# Mutating a nanobody against a COQ10 START domain protein

The target is the Coenzyme Q-binding protein COQ10 START domain-containing protein from unclassified Gammaproteobacteria.

Target sequence: MEIHYKIYCTYSCNFNLYQRIYSVNYIDKSEDINVDISTIFTLINNVNGYKSFLPWCKNSTIISNIDNIIIGEIEISKNLINWKFKTSNSYIKDKTIKLELVDGPFSHLNGEWNFKKKDNFNTQVSLYLEYQFDNRIIEMSLKPIFSSIMNSILDSFISEAFRIKNDKQT

Starting nanobody, numbered sequentially rather than by an antibody scheme: EVQLVESGGGLVQAGGSLGLSCSASGLTVSTSVMGWYRQAPGKQREFVARILRTGSINYADTVKGRFTISRDNAKNTVYLQMNSLKPEDTAVYYCSSPDENKRRYWGQGTLVTVSS

Structure prediction before any mutation:
Amino acid sequence: MEIHYKIYCTYSCNFNLYQRIYSVNYIDKSEDINVDISTIFTLINNVNGYKSFLPWCKNSTIISNIDNIIIGEIEISKNLINWKFKTSNSYIKDKTIKLELVDGPFSHLNGEWNFKKKDNFNTQVSLYLEYQFDNRIIEMSLKPIFSSIMNSILDSFISEAFRIKNDKQT
Amino acid sequence: EVQLVESGGGLVQAGGSLGLSCSASGLTVSTSVMGWYRQAPGKQREFVARILRTGSINYADTVKGRFTISRDNAKNTVYLQMNSLKPEDTAVYYCSSPDENKRRYWGQGTLVTVSS
């Protein structure tokens, strides 16, 4: 019987090892919500508004919005760490917001919000986002914070969307 | 027990075309995020193309207009059609899908070599 020692296992160990060796940071979430598509889309697309309801968001700014491309900057402040990044958000109203990195402490960041109208009062909202930090030092400092934010970000937007919906009903 | 098996790699001259396939088992291609990544020698693995659960498609800027991702749900297979190939496209190409536990499934890869 041979003992497996290295990355090239002799047989069945290789097979299972390759399935899980290399990982990429990502978020893949979807929710069906009782909010109309225009309300949730407009909320997520309005980067200027993030600072008013996201507690981790120290500042958020639309730098430009031309031809359905928003250049946005978000400043995160949490655990005495302040940092910021910019994205290019290419959107199709009430359908998609595609995110690509412009600037920040990432080697890459890309993803997409998707919106599907179920009926006039119900929407399926989905987020897929991939990211990797520039190096291990930056990763050690920022990954716990950013992962926490990204894991909760859909719920944060849904909560605010319900608040907006309820305000309209008064 | 998810398996992703890539095929279709090989040697091709610059300007040529290749089609890659990824046969999946243990997951359903039509309800999964499926993607292609590549790794050149000495470089980090990089994103190439992705189909989201919604059917929406994303491409890396370096391949837009040249590469096309598609899927055949009946065959549980994802494809990458690569046209107008350049020497810088030389890499091992991997099929991938996220798993529920914040990791990804990867195939063993297929080598594409583009000669000038």

All structures and effects below are computed predictions, unconfirmed by experiment.

## Trial 1: Position 105

Changing Y to I at position 105 is predicted to be neutral for binding. Neither side chain in this CDR3 spot holds a steady contact with the target, which probably explains why the swap matters little despite a shift in pose. The starting design remains the baseline.

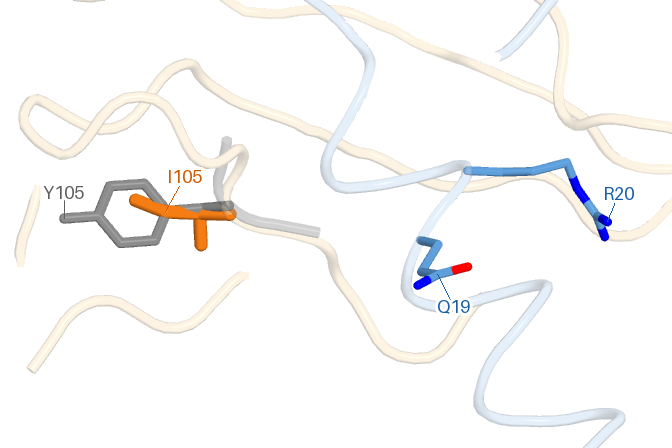
Y to I at position 105, with the old side chain in gray, the new one in orange and target Q19 and R20 in blue. Dashes in these pictures mark polar contacts in a single prediction; the text goes by what most predictions agree on, which may be fewer bonds.

## Trial 2: Positions 102 and 103

Given K to G at position 102 and R to K at position 103, the binder is expected to bind far worse. In the baseline's CDR3, K102 hydrogen-bonds to target N151 and R103 grazes target Y26. The variant cannot be placed reliably, and either mutation could be responsible. Both are dropped.

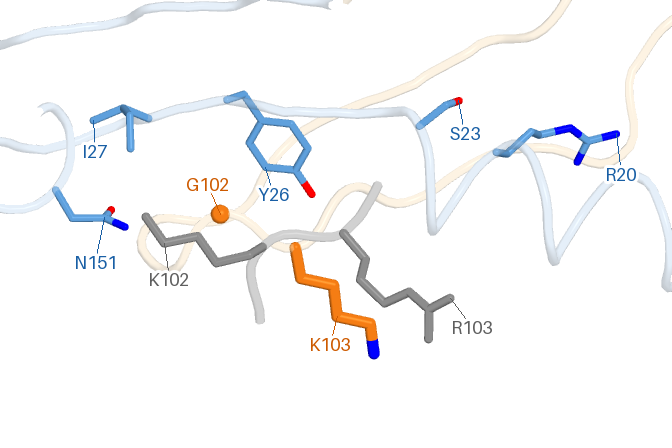
K to G at position 102 and R to K at position 103, with target R20, S23, Y26, I27 and N151.

## Trial 3: Positions 54 and 105

T to E at position 54 plus Y to L at position 105 makes the modelled binding worse. T54 in CDR2 rests against target N114, while Y105 has no lasting partner. Glutamate might sit badly near the target's acidic E112, but the pose is uncertain and neither mutation is isolated. The baseline stays.

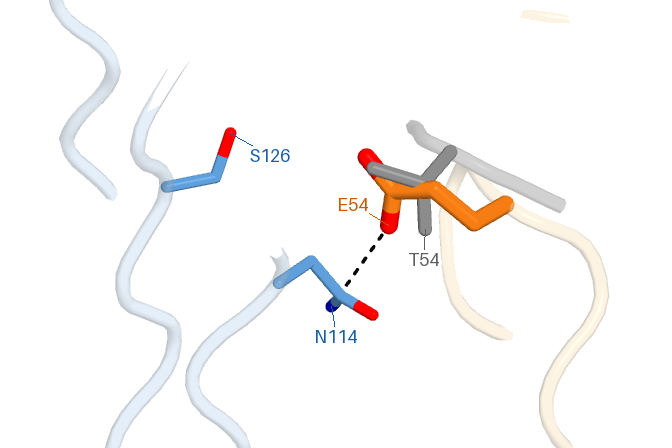
T to E at position 54, with target N114 and S126.

## Trial 4: Position 104

R to S at position 104 probably impairs binding, according to the prediction. This CDR3 arginine lies against target V24, hydrogen-bonds to Y128 and forms a salt bridge with E130. The serine variant has no dependable pose, plausibly because such a short side chain leaves that surface uncovered. R104 stays.

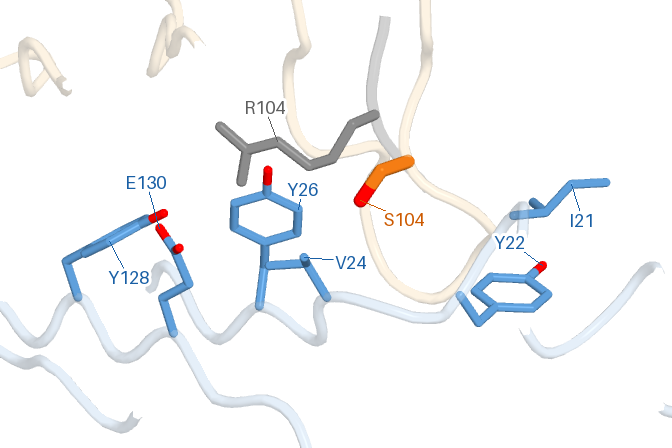
R to S at position 104, with target I21, Y22, V24, Y26, Y128 and E130.

## Trial 5: Positions 50 and 99

Changing R to K at position 50 and D to I at position 99 is predicted to be roughly neutral. In CDR2, K50 retains arginine's hydrogen bond to target N110 and its packing against Y128, but not the salt bridge to E130. In CDR3, I99 only brushes target Y26, where D99 makes a backbone hydrogen bond.

As the pose shifts, binder R53 gains a hydrogen bond to target S30, binder Y37 lets go of E130, and binder I57 loses its backbone bond to K98. The position 50 salt bridge therefore looks dispensable. The baseline is unchanged.

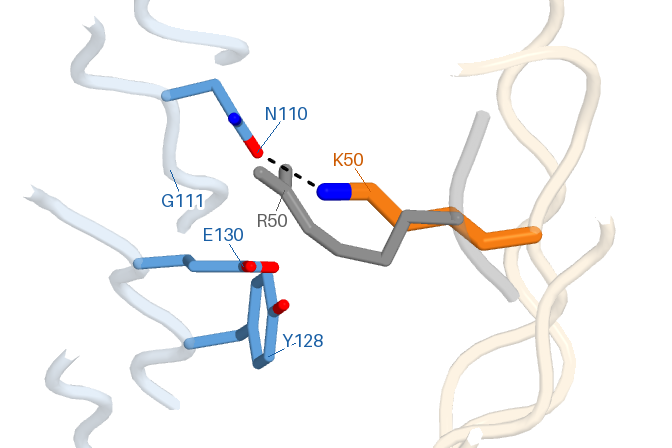
R to K at position 50, with target N110, G111, Y128 and E130.

## Trial 6: Positions 50 and 104

With R to Q at position 50 and R to N at position 104, the binder is expected to bind far worse. Both arginines reach target Y128 and E130, and their replacements are shorter and uncharged. Thinning that patch from both loops may be too much, though no reliable pose emerges to show it. Neither mutation is kept.

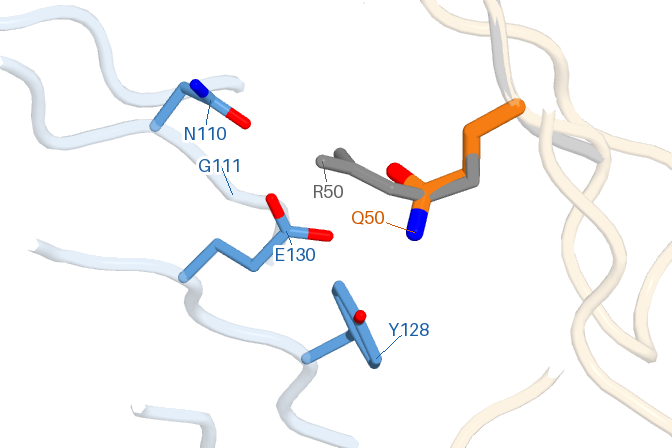
R to Q at position 50, laid onto the baseline's pose, with target N110, G111, Y128 and E130.

## Trial 7: Position 104

R to P at position 104 makes the predicted binding worse and leaves the pose unresolved. Proline lacks arginine's reach across target V24, Y128 and E130, and it also restricts the backbone. As with serine, lost coverage is a reasonable explanation. The baseline stands.

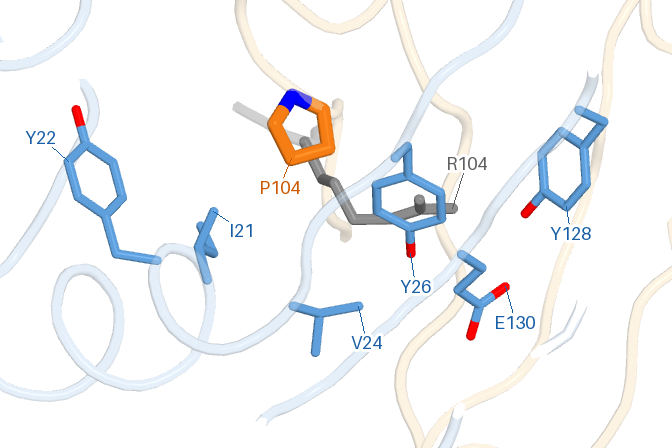
R to P at position 104, with target I21, Y22, V24, Y26, Y128 and E130.

## Trial 8: Position 103

R to P at position 103 probably impairs binding in the model. R103 has just a glancing contact with target Y26, which hardly explains the drop. Proline may distort CDR3, but the variant's placement is too uncertain to tell. It is discarded.

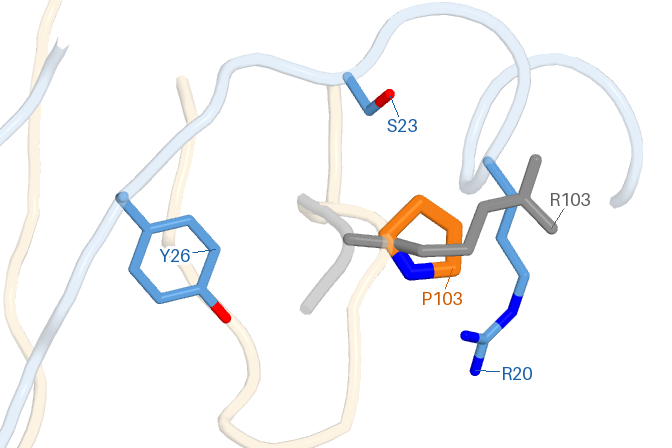
R to P at position 103, laid onto the baseline's pose, with target R20, S23 and Y26.

## Trial 9: Positions 53 and 104

Changing R to Q at position 53 and R to T at position 104 is predicted to hurt binding. Glutamine cannot reproduce the salt bridge from CDR2's R53 to target D28, and threonine is another small replacement for the arginine spanning V24, Y128 and E130. No trustworthy pose results, and the effects cannot be separated. Both arginines remain.

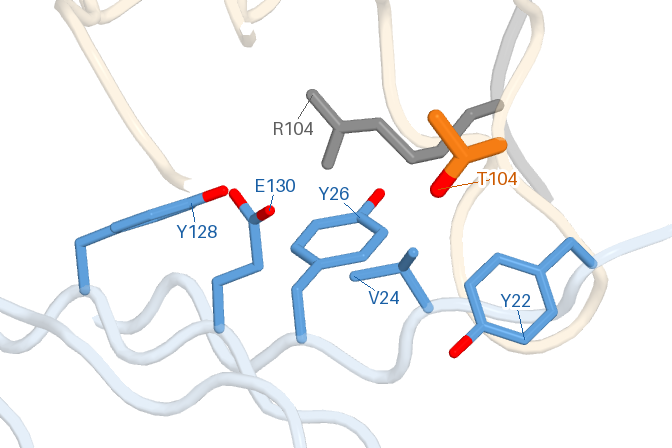
R to T at position 104, with target Y22, V24, Y26, Y128 and E130.

## Trial 10: Positions 52 and 57

Given L to F at position 52 and I to T at position 57, the binder is expected to bind far better. Both sit in CDR2. F52 keeps leucine's packing against target E112 and Y128 and extends it to G111. T57 preserves the backbone hydrogen bond to target K98.

The pose shifts too. Binder F47 now meets target H108, R50 lies against E130, and T54 hydrogen-bonds to E112. Binder N58 loses its bond to E112, and Y37 its packing against E130.

A flat ring plausibly suits the strand surface beside a glycine, where no side chain gets in the way, but the credit belongs to the pair. This becomes the baseline.

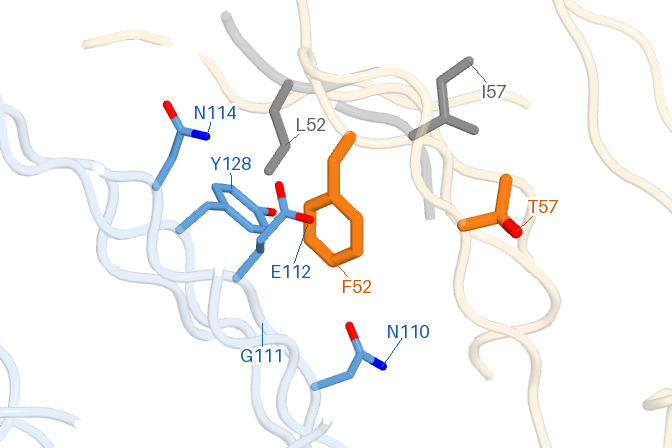
L to F at position 52 and I to T at position 57, with target N110, G111, E112, N114 and Y128.

## Trial 11: Positions 33 and 102

V to L at position 33 plus K to D at position 102 makes the computed binding far worse. V33 in CDR1 sits against target Y128, where leucine might crowd the fit. Aspartate shortens and reverses the charge of the side chain that bonds to target N151. Without a credible pose, the cause stays open. Both are dropped.

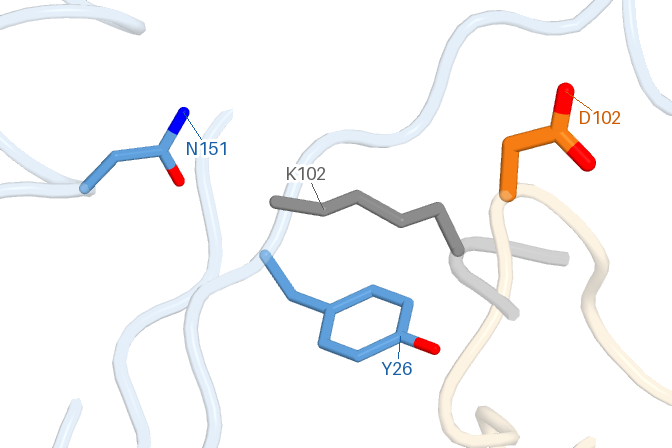
K to D at position 102, laid onto the baseline's pose, with target Y26 and N151.

## Trial 12: Positions 99 and 104

D to G at position 99 with R to F at position 104 probably improves binding, by the prediction. G99 keeps the backbone hydrogen bond to target Y26, which needs no side chain. F104 gives up arginine's polar links to Y128 and E130 and lies against V24 and Y26.

In the shifted pose, binder Y37 gains packing against target V24 and H108, plus a hydrogen bond to H108. Binder R50 loses its bond to N110 and its packing against Y128 and E130.

Alongside the smaller replacements at 104, this suggests that bulk over the hydrophobic patch matters more than charge, although G99 may contribute. The pair joins the baseline.

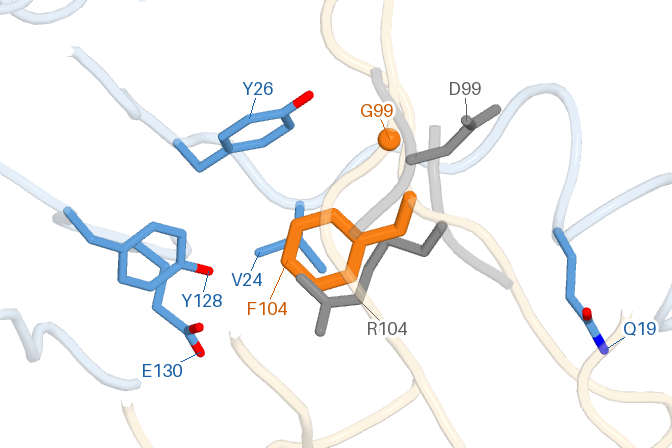
R to F at position 104 and D to G at position 99, with target Q19, V24, Y26, Y128 and E130.

## Trial 13: Positions 56 and 104

Changing S to T at position 56 and F to L at position 104 is predicted to hurt binding badly. In CDR2, T56 retains serine's hydrogen bond to target E112 and adds packing against K98. L104 still touches target V24 and Y26, so the contacts do not explain the loss. Leucine may cover the patch less well than a ring, or threonine's methyl may fit poorly. The baseline keeps S56 and F104.

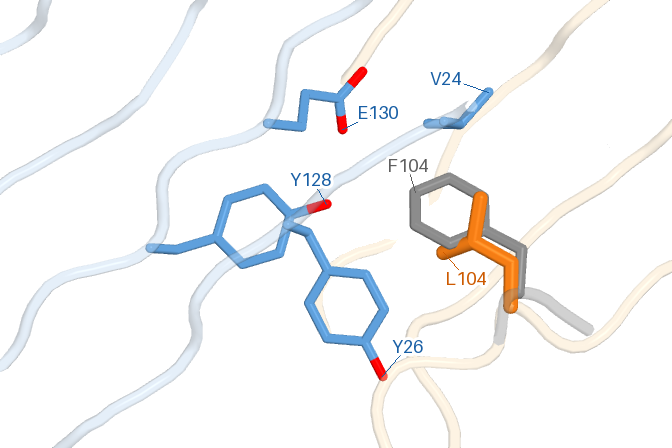
F to L at position 104, with target V24, Y26, Y128 and E130.

## Trial 14: Position 50

Given R to S at position 50, the binder is expected to bind better. Arginine's remaining role in this baseline is its salt bridge to target E130, which serine replaces with a hydrogen bond.

The pose adjusts. Binder F52 leaves target K98 and spreads onto N110 and E130, and binder S56 bonds to K98. Binder Y37 loses its hydrogen bonds to H108 and E130. The smaller residue seems to make room for F52, so the benefit may depend on that ring. S50 is carried forward.

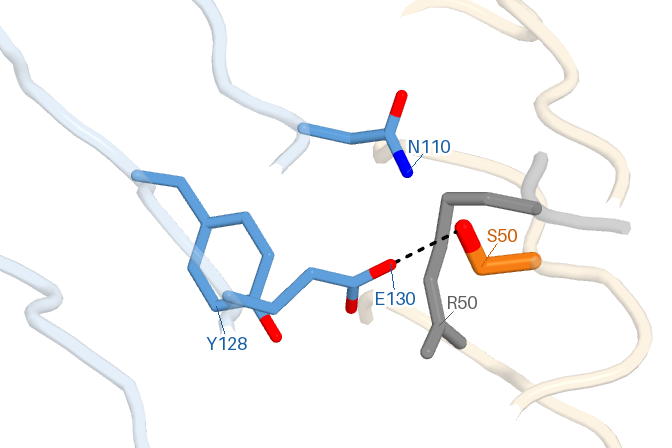
R to S at position 50, with target N110, Y128 and E130.

## Trial 15: Position 102

K to G at position 102 leaves the predicted binding about the same. K102 now merely skims target Y26 and N151, and G102 skims V24 and Y26, so little seems to be at stake. This does not pin trial 2's loss on position 103, because the baseline differs. K102 stays.

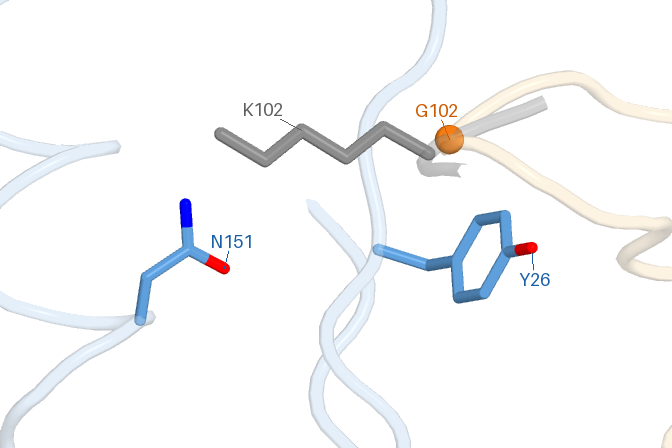
K to G at position 102, with target Y26 and N151.

## What the target wants from a binder

The best design comes from trial 14 and carries S50, F52, T57, G99 and F104. It has a confidently modelled interface and is predicted to bind far better than the start.

Final sequence: EVQLVESGGGLVQAGGSLGLSCSASGLTVSTSVMGWYRQAPGKQREFVASIFRTGSTNYADTVKGRFTISRDNAKNTVYLQMNSLKPEDTAVYYCSSPGENKRFYWGQGTLVTVSS

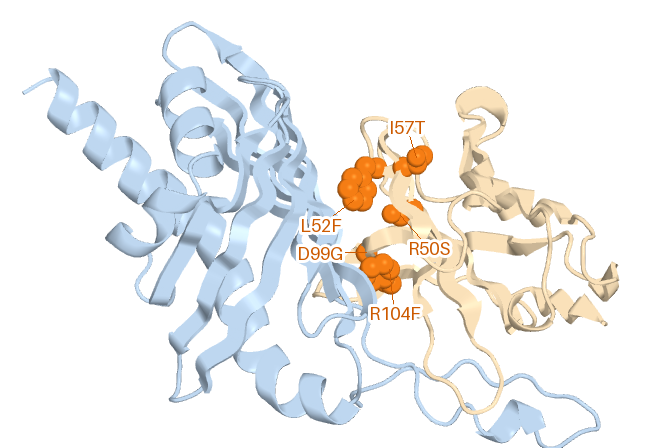
The final complex, with the target in pale blue, the binder in pale orange and the side chains that differ from the start as orange spheres.

The predictions favor aromatic coverage of the target's strands. Binder F52 covers target N110, G111, E112, Y128 and E130, with a small, polar S50 beside it. Binder F104 covers target V24 and Y26. Both rings arrive with partner mutations, so their individual contributions are inferred.

Around them, binder V33 and P98 rest against target Y128, while framework Y37, F47 and W106 cover V24 and H108. Polar CDR2 residues complete the fit: R53 pairs with target D28, T54 bonds to E112, and S56 and N58 bond to K98. Binder positions 57, 99 and 103 bond through their backbones, to target K98 or Y26.

The predictions argue against small residues at 104 and proline at 103 or 104. L33, E54, T56, D102 and L104 are suspect, though each appears only in a pair. Salt bridges to target E130 need not be preserved, since the best design does without them.